The target is the addiction module toxin RelE, from the Bacteroidota/Chlorobiota group.

Target sequence: MAKRVIWSHQAHINRKEILQYWNERNKSNQYSRKLNELIKNAVIQISIFPKIGIPTDFEDVRCKTLKDYRIFYKEESDTISILSIWDCRKNPDEIKKIL

Starting minibinder sequence: NDFEKEDLKTVKEVVKEQLDEYIKEAIKNGEKEKAKKLAKAKKRVSKMFEKLEKGAKNGGVDFDEALEKIFKIIYAALQ

Predicted complex (target, then binder):
């Protein structure tokens, strides 16, 4: 029923870097732990409702917003591939490099 | 913010359509109890979306947390 989720290497790195950024900025893991729970829940939402994100210019790639981030993913027959997690405050032109 | 307002209407429609497909699949597979749980979840979630839409007009709504609650209900029904 829910599709199987595959985390790309890039998306794994993005998630790790995001959580690490907040740990260092706050000198605490309180917010990063909450953010990680929201990320996990957003991925579950995508696995159950693959069409929940908006379409992008890239074929079969959608994005779902979570706080200041966008989760880019690709829907396939039996799987959802999490492609990247992008910080909306960064330069938009760099999004092309990770998709 | 603007993305959340427009996305809420779209999210509601996507969720309702996908829940209908899950209910059809459960019935097709003879999973009568799962189909009942999903139908009950659909009704509850529809009311939660209506309440969320009204709350959005008044401001002060954290959509990410509200959607988290909605999807936890759906996920539980899918188990």
């Amino acid at each position: 029923m829910a599709k199987r989720v595959i985390w790309s290497h890039q998306a794994h790195i993005n998630r790790k870097e995001i959580l690490q950024y907040w740990n260092e900025r706050n000198k605490s893991n309180q917010y990063s732990r909450k953010l990680n729970e929201l990320i996990k829940n957003a991925v579950i939402q995508i696995s159950i409702f693959p069409k929940i994100g908006i379409p992008t210019d890239f074929e079969d790639v959608r994005c779902k917003t979570l706080k200041d981030y966008r989760i880019f993913y690709k829907e396939e027959s039996d799987t959802i591939s999490i492609l990247s997690i992008w910080d909306c405050r960064k330069n938009p032109d760099e999004i092309k490099k990770i998709l | 913010n603007d993305f959340e307002k427009e996305d809420l209407k779209t999210v509601k429609e996507v969720v309702k359509e996908q829940l209908d497909e899950y209910i059809k699949e459960a019935i097709k597979n003879g999973e009568k109890e799962k189909a009942k749980k999903l139908a009950k979840a659909k009704k509850r979630v529809s009311k939660m979306f209506e309440k969320l839409e009204k709350g959005a007009k008044n401001g002060g709504v954290d959509f990410d947390e509200a959607l988290e609650k909605i999807f936890k209900i759906i996920y539980a029904a899918l188990q």

All structures and outcomes described here are a model's predictions, plausible but never measured.

Q: Binder L19, in helix 1, rests against target F49. Does L19F represent an improvement in predicted binding?

A: No; it is neither better nor worse, and the starting design remains the current lead. F19 makes no lasting target contact, and binder Y75 loses target I44, so neither contact seems essential here.

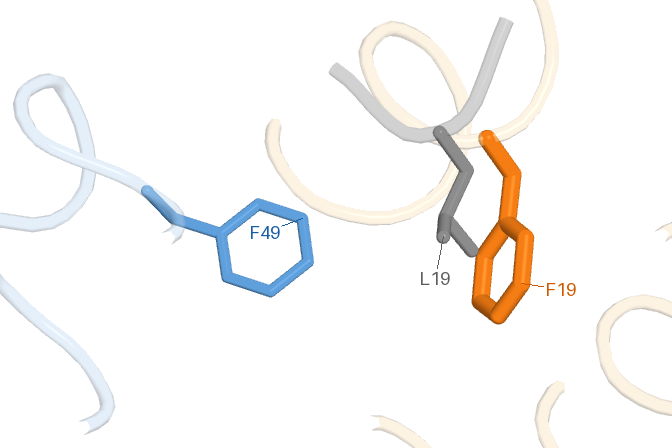
L19F beside target F49, with the old side chain gray, the new one orange and the target blue. Throughout, dashed lines are the polar contacts of just the one model drawn; only those that persist from model to model count as bonds in the text.

Q: Binder D7, in helix 1, only grazes target I54. Does D7A make the modelled binding better?

A: No, it stays about the same. Alanine grazes I54 too, suggesting that the aspartate's charge contributes little.

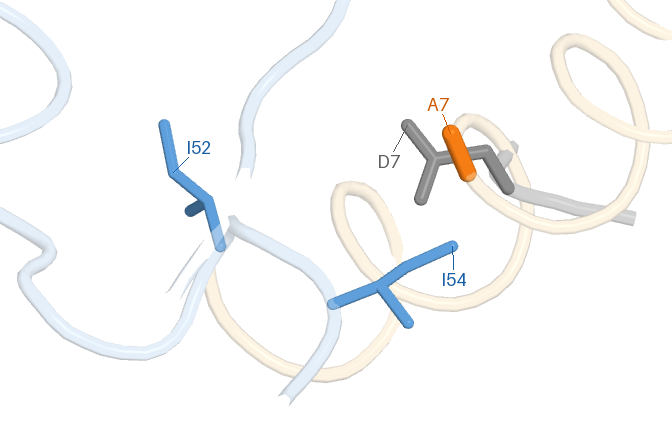
D7A with target I52 and I54.

Q: Binder E68, in helix 3, forms a salt bridge with target K34 and lies against N41. Is E68Q predicted to be at least as good as the current lead?

A: Yes, it matches it, but is not kept. Q68 meets target L38 and N41, while binder E65 takes over the bridge to K34, perhaps offsetting the loss.

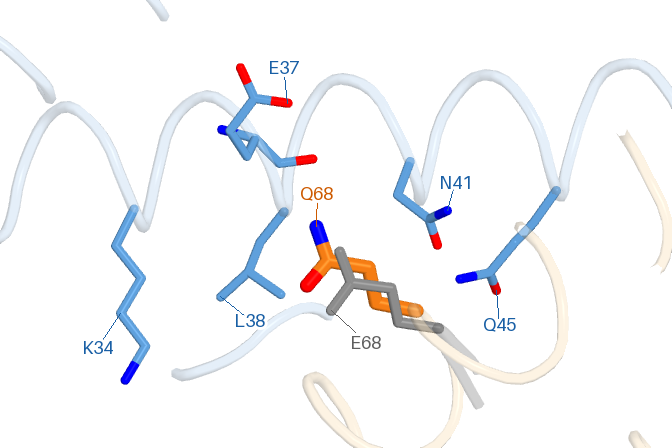
E68Q with target K34, L38 and N41.

Q: Binder E25, in helix 1, just reaches target M1. Is computed binding better after E25W, or not?

A: Not better; essentially unchanged. The large ring settles against M1, but covering this terminal residue apparently adds little.

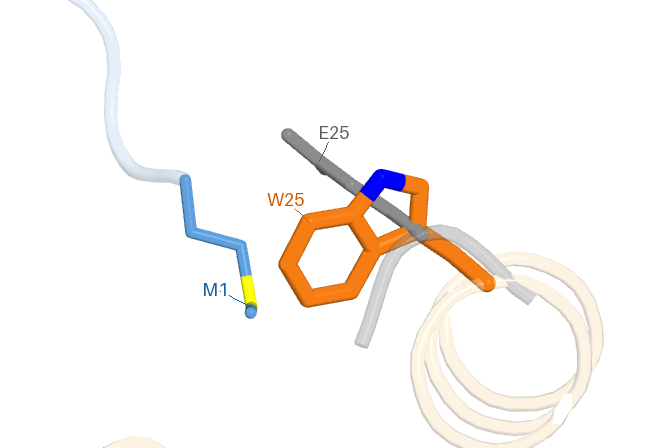
E25W with target M1.

Q: Binder V14, in helix 1, leans on target K51. Is the V14T variant a weaker or stronger partner in the model?

A: Apparently neither. Threonine contacts target I52 instead, and its valine-like shape may be why it is tolerated.

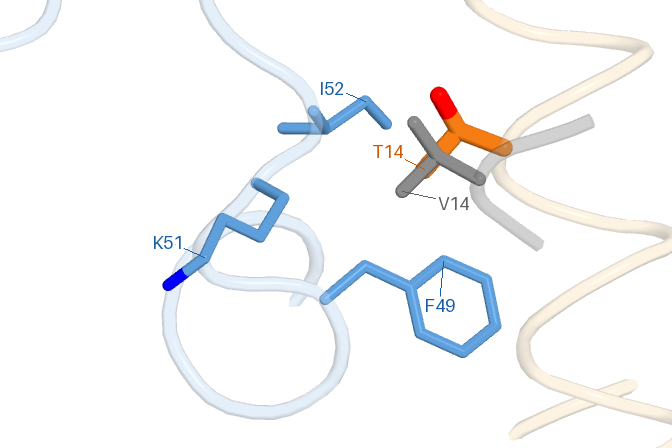
V14T with target F49, K51 and I52.

Q: This round returns to binder D7 and its faint contact with target I54. Does D7Q improve predicted binding?

A: Yes, greatly, and it becomes the current lead. Q7 hydrogen-bonds to the backbone of target I52 and T65 and lies against K64. Binder F3, E6 and T10 gain contacts with target R70, I54 and I52, respectively, while binder V15 loses target F49 and binder Y22 loses target I48. Since alanine changes little, the gain probably comes from a longer side chain whose amide reaches the backbone, rather than from removing charge.

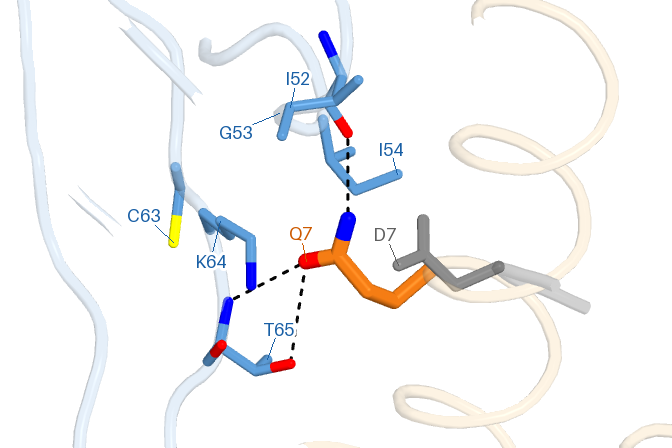
D7Q with target I52, K64 and T65.

Q: In the current lead, binder E68 touches target L38 and N41 and hydrogen-bonds to the latter. Does E68V make the modelled binding better?

A: Yes, it goes up, and D7Q/E68V becomes the current lead. Valine keeps only the packing against N41, so the contacts do not explain the gain. Given glutamine's earlier tie, a compact nonpolar side chain may matter more than neutrality alone.

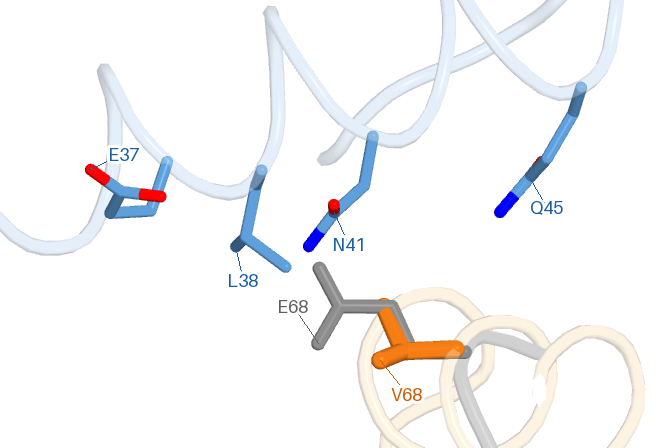
E68V with target L38 and N41.

Q: Binder Y75, in helix 3, covers target I44 and I48. Is Y75R expected to clear the bar set by the current lead?

A: Yes, and it surpasses it, making D7Q/E68V/Y75R the current lead. Arginine contacts the same isoleucines, plausibly through the hydrocarbon part of its long side chain. Why it outdoes tyrosine is unclear from the contacts.

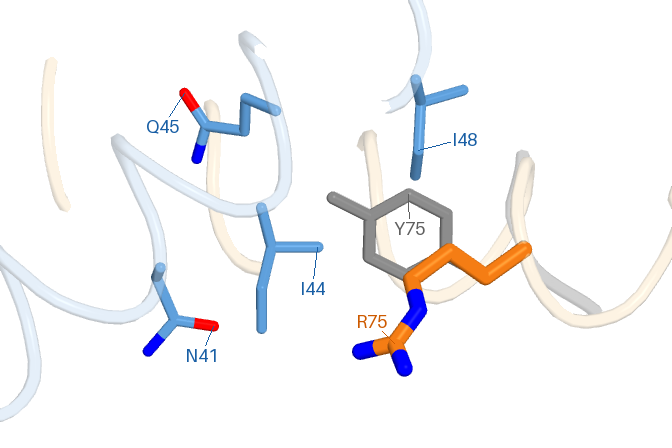
Y75R with target I44 and I48.

Q: Binder F71, in helix 3, sits against target Q45 and F49. Is predicted binding better after F71L, or not?

A: Not better; it is far worse. Leucine meets target N41, I44 and Q45 but misses F49. Binder L67 gains target Q45, and binder T10 loses target I52. The aromatic ring may be needed to reach F49.

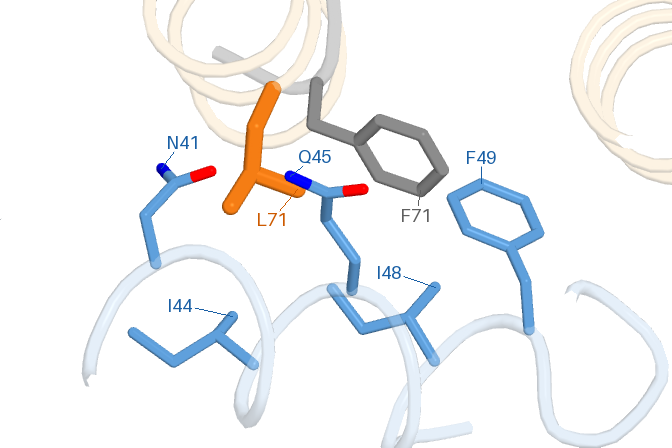
F71L with target N41, I44, Q45 and F49.

Q: Binder L67, in helix 3, lightly brushes target Q45 and K64. Is the L67Q variant a weaker or stronger partner in the model?

A: Weaker, it appears. Glutamine adds a hydrogen bond to K64, but binder V15, back against target F49 in the current lead, loses that contact. Leucine may support the surrounding packing in a way a polar residue cannot.

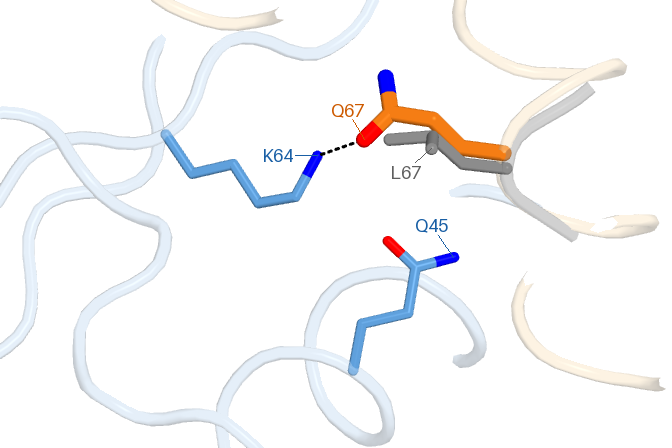
L67Q with target Q45 and K64.

Q: Binder V11, in helix 1, nestles against I52 in a target loop. Does V11F represent an improvement in computed binding?

A: No, a large regression. The ring touches target Q45 as well as I52, and binder F71 gains target I48. Despite these additions, the bulk probably disturbs a close fit.

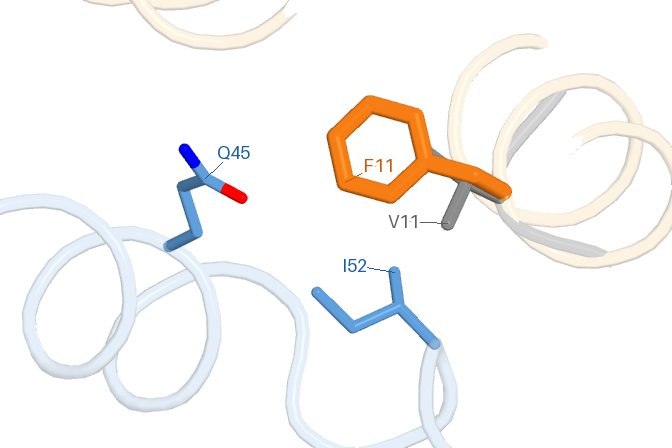
V11F with target Q45 and I52.

Q: Does V11Y, at the same binder valine beside target I52, make predicted binding better?

A: No, it is much worse. Tyrosine still meets I52, but binder T10 loses that residue, and binder Q7 loses both target K64 and its hydrogen bond to the T65 backbone. A large ring again seems to crowd the site.

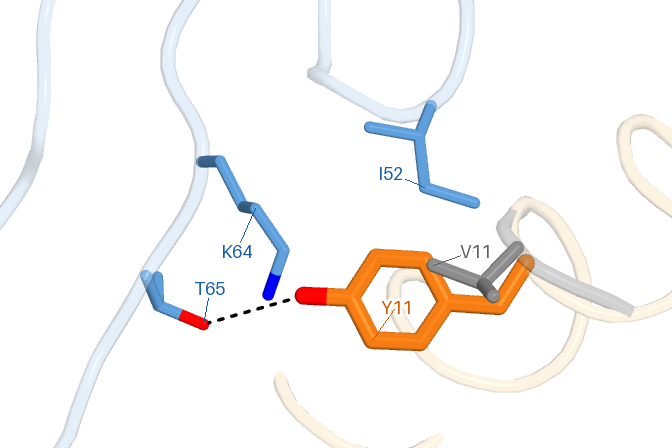
V11Y with target I52, K64 and T65.

Q: Binder I74, in helix 3, presses on target F49. Is I74V predicted to be at least as good as the current lead?

A: No, it falls far short. Valine still touches F49, so the contacts offer no clear explanation. Being one carbon smaller, it may fill the space less snugly.

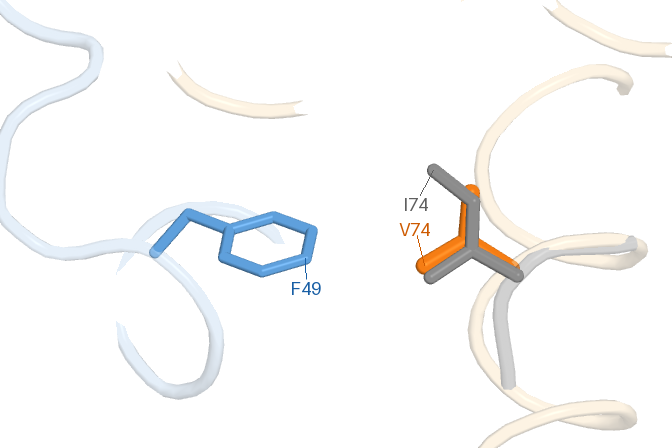
I74V with target F49.

Q: Binder L67 has only glancing contact with target Q45 and K64. Is modelled binding better after L67R, or not?

A: Not better; it is far worse. The model cannot place this variant reliably, so there are no contacts to interpret. As with glutamine, a polar side chain may be unwelcome, and positive charge near target K64 could add to the cost.

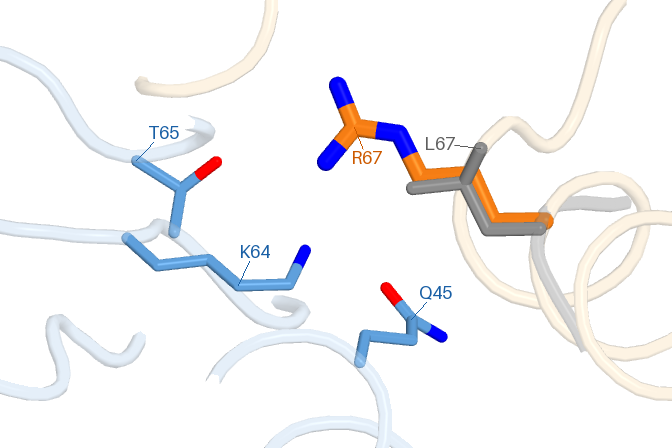
L67R with target Q45, K64 and T65.

Q: Binder R75 lies across I44 and I48 on a target helix. Is the R75N variant predicted to be a weaker or stronger partner?

A: Much weaker, it appears. Asparagine scarcely reaches either isoleucine. Tyrosine and arginine both cover them, suggesting that this position needs length and some nonpolar surface.

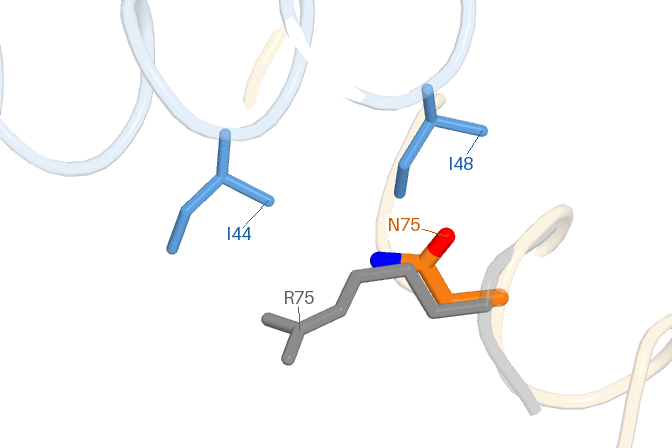
R75N with target I44 and I48.

Q: Binder F71 spans target Q45 and F49. Does F71W improve predicted binding?

A: No, it is a severe regression, and no reliable bound arrangement emerges. With leucine also faring badly, the site seems to need a ring of phenylalanine's size and shape.

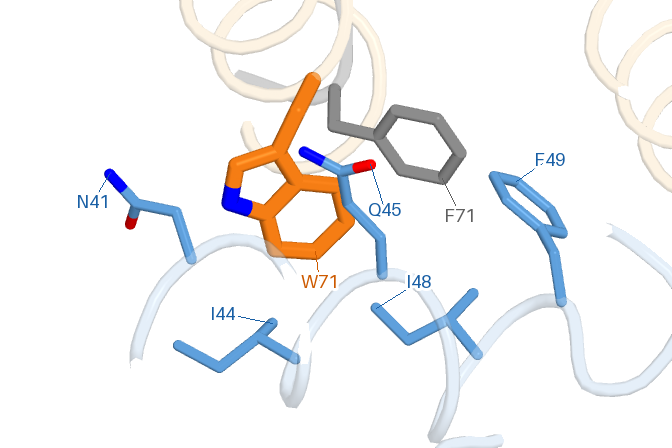
F71W with target Q45, I48 and F49.

Q: Binder E65, in helix 3, forms a salt bridge with target K34 in the current lead. Does E65Q make computed binding better?

A: No, it stays about the same, and the mutation is not kept. Glutamine gives up the bridge and merely skims target L38. The charge pair seems to be worth little, as is common where water competes for it.

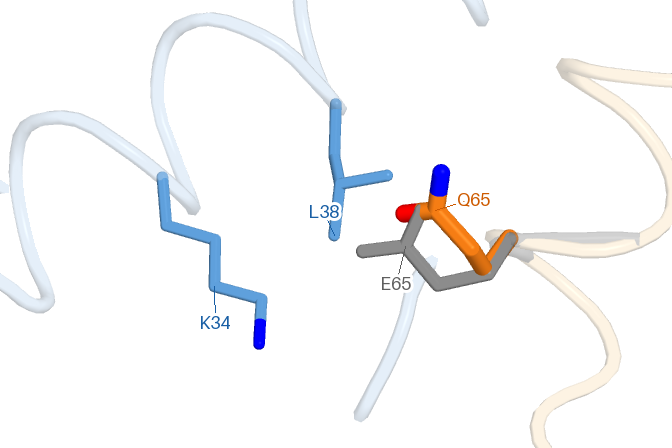
E65Q with target K34 and L38.

Q: Binder V11 rests on target I52. Is V11A expected to clear the bar set by the current lead?

A: No, it falls short. Alanine keeps touching I52, which gains binder F71 as a neighbor but loses binder T10. Alanine probably underfills a space that the aromatic residues overfill at greater cost.

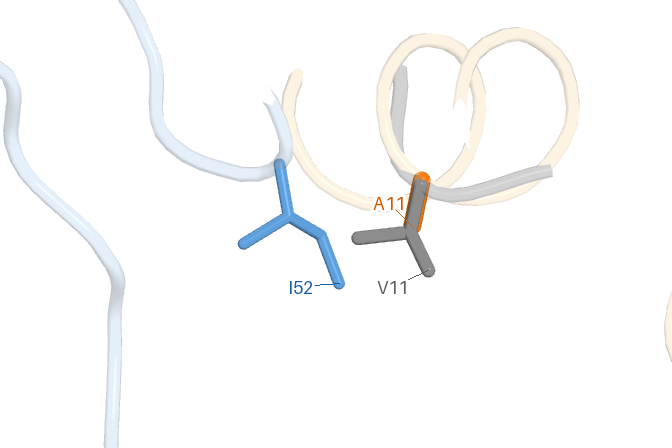
V11A with target I52.

The best design overall is D7Q/E68V/Y75R, which has a confidently modelled interface and is predicted to bind far better than the start.

Final sequence: NDFEKEQLKTVKEVVKEQLDEYIKEAIKNGEKEKAKKLAKAKKRVSKMFEKLEKGAKNGGVDFDEALVKIFKIIRAALQ

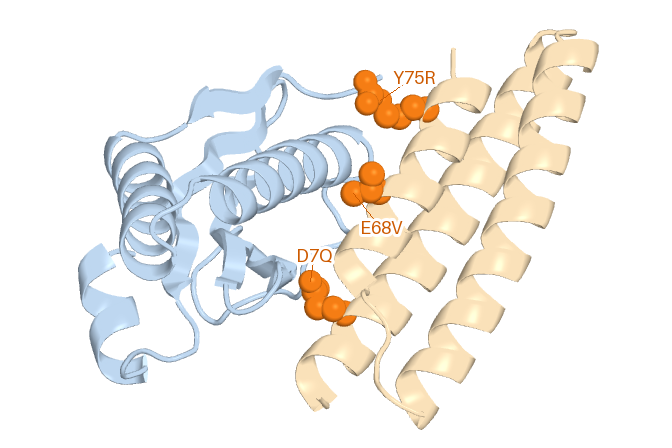
The final complex, with the target pale blue, the binder pale orange and the D7Q/E68V/Y75R side chains as orange spheres.

The predictions favor a binder that combines hydrogen bonds to the target's backbone with closely fitted nonpolar packing. In helix 1, that means glutamine at position 7 to reach the backbone of target I52 and T65, and valine at 11 against I52. In helix 3, it means phenylalanine at 71 and isoleucine at 74 against target F49, a long side chain at 75 over target I44 and I48 (arginine is the best tried), compact valine at 68 beside target N41, and leucine at 67 despite its slight direct contact.

The predictions disfavor aromatic rings or alanine at binder position 11, polar or charged residues at 67, leucine or tryptophan at 71, and shorter side chains at 74 and 75. The mutations tried at 14, 19, 25 and 65 make little difference, and the salt bridge to target K34 appears dispensable.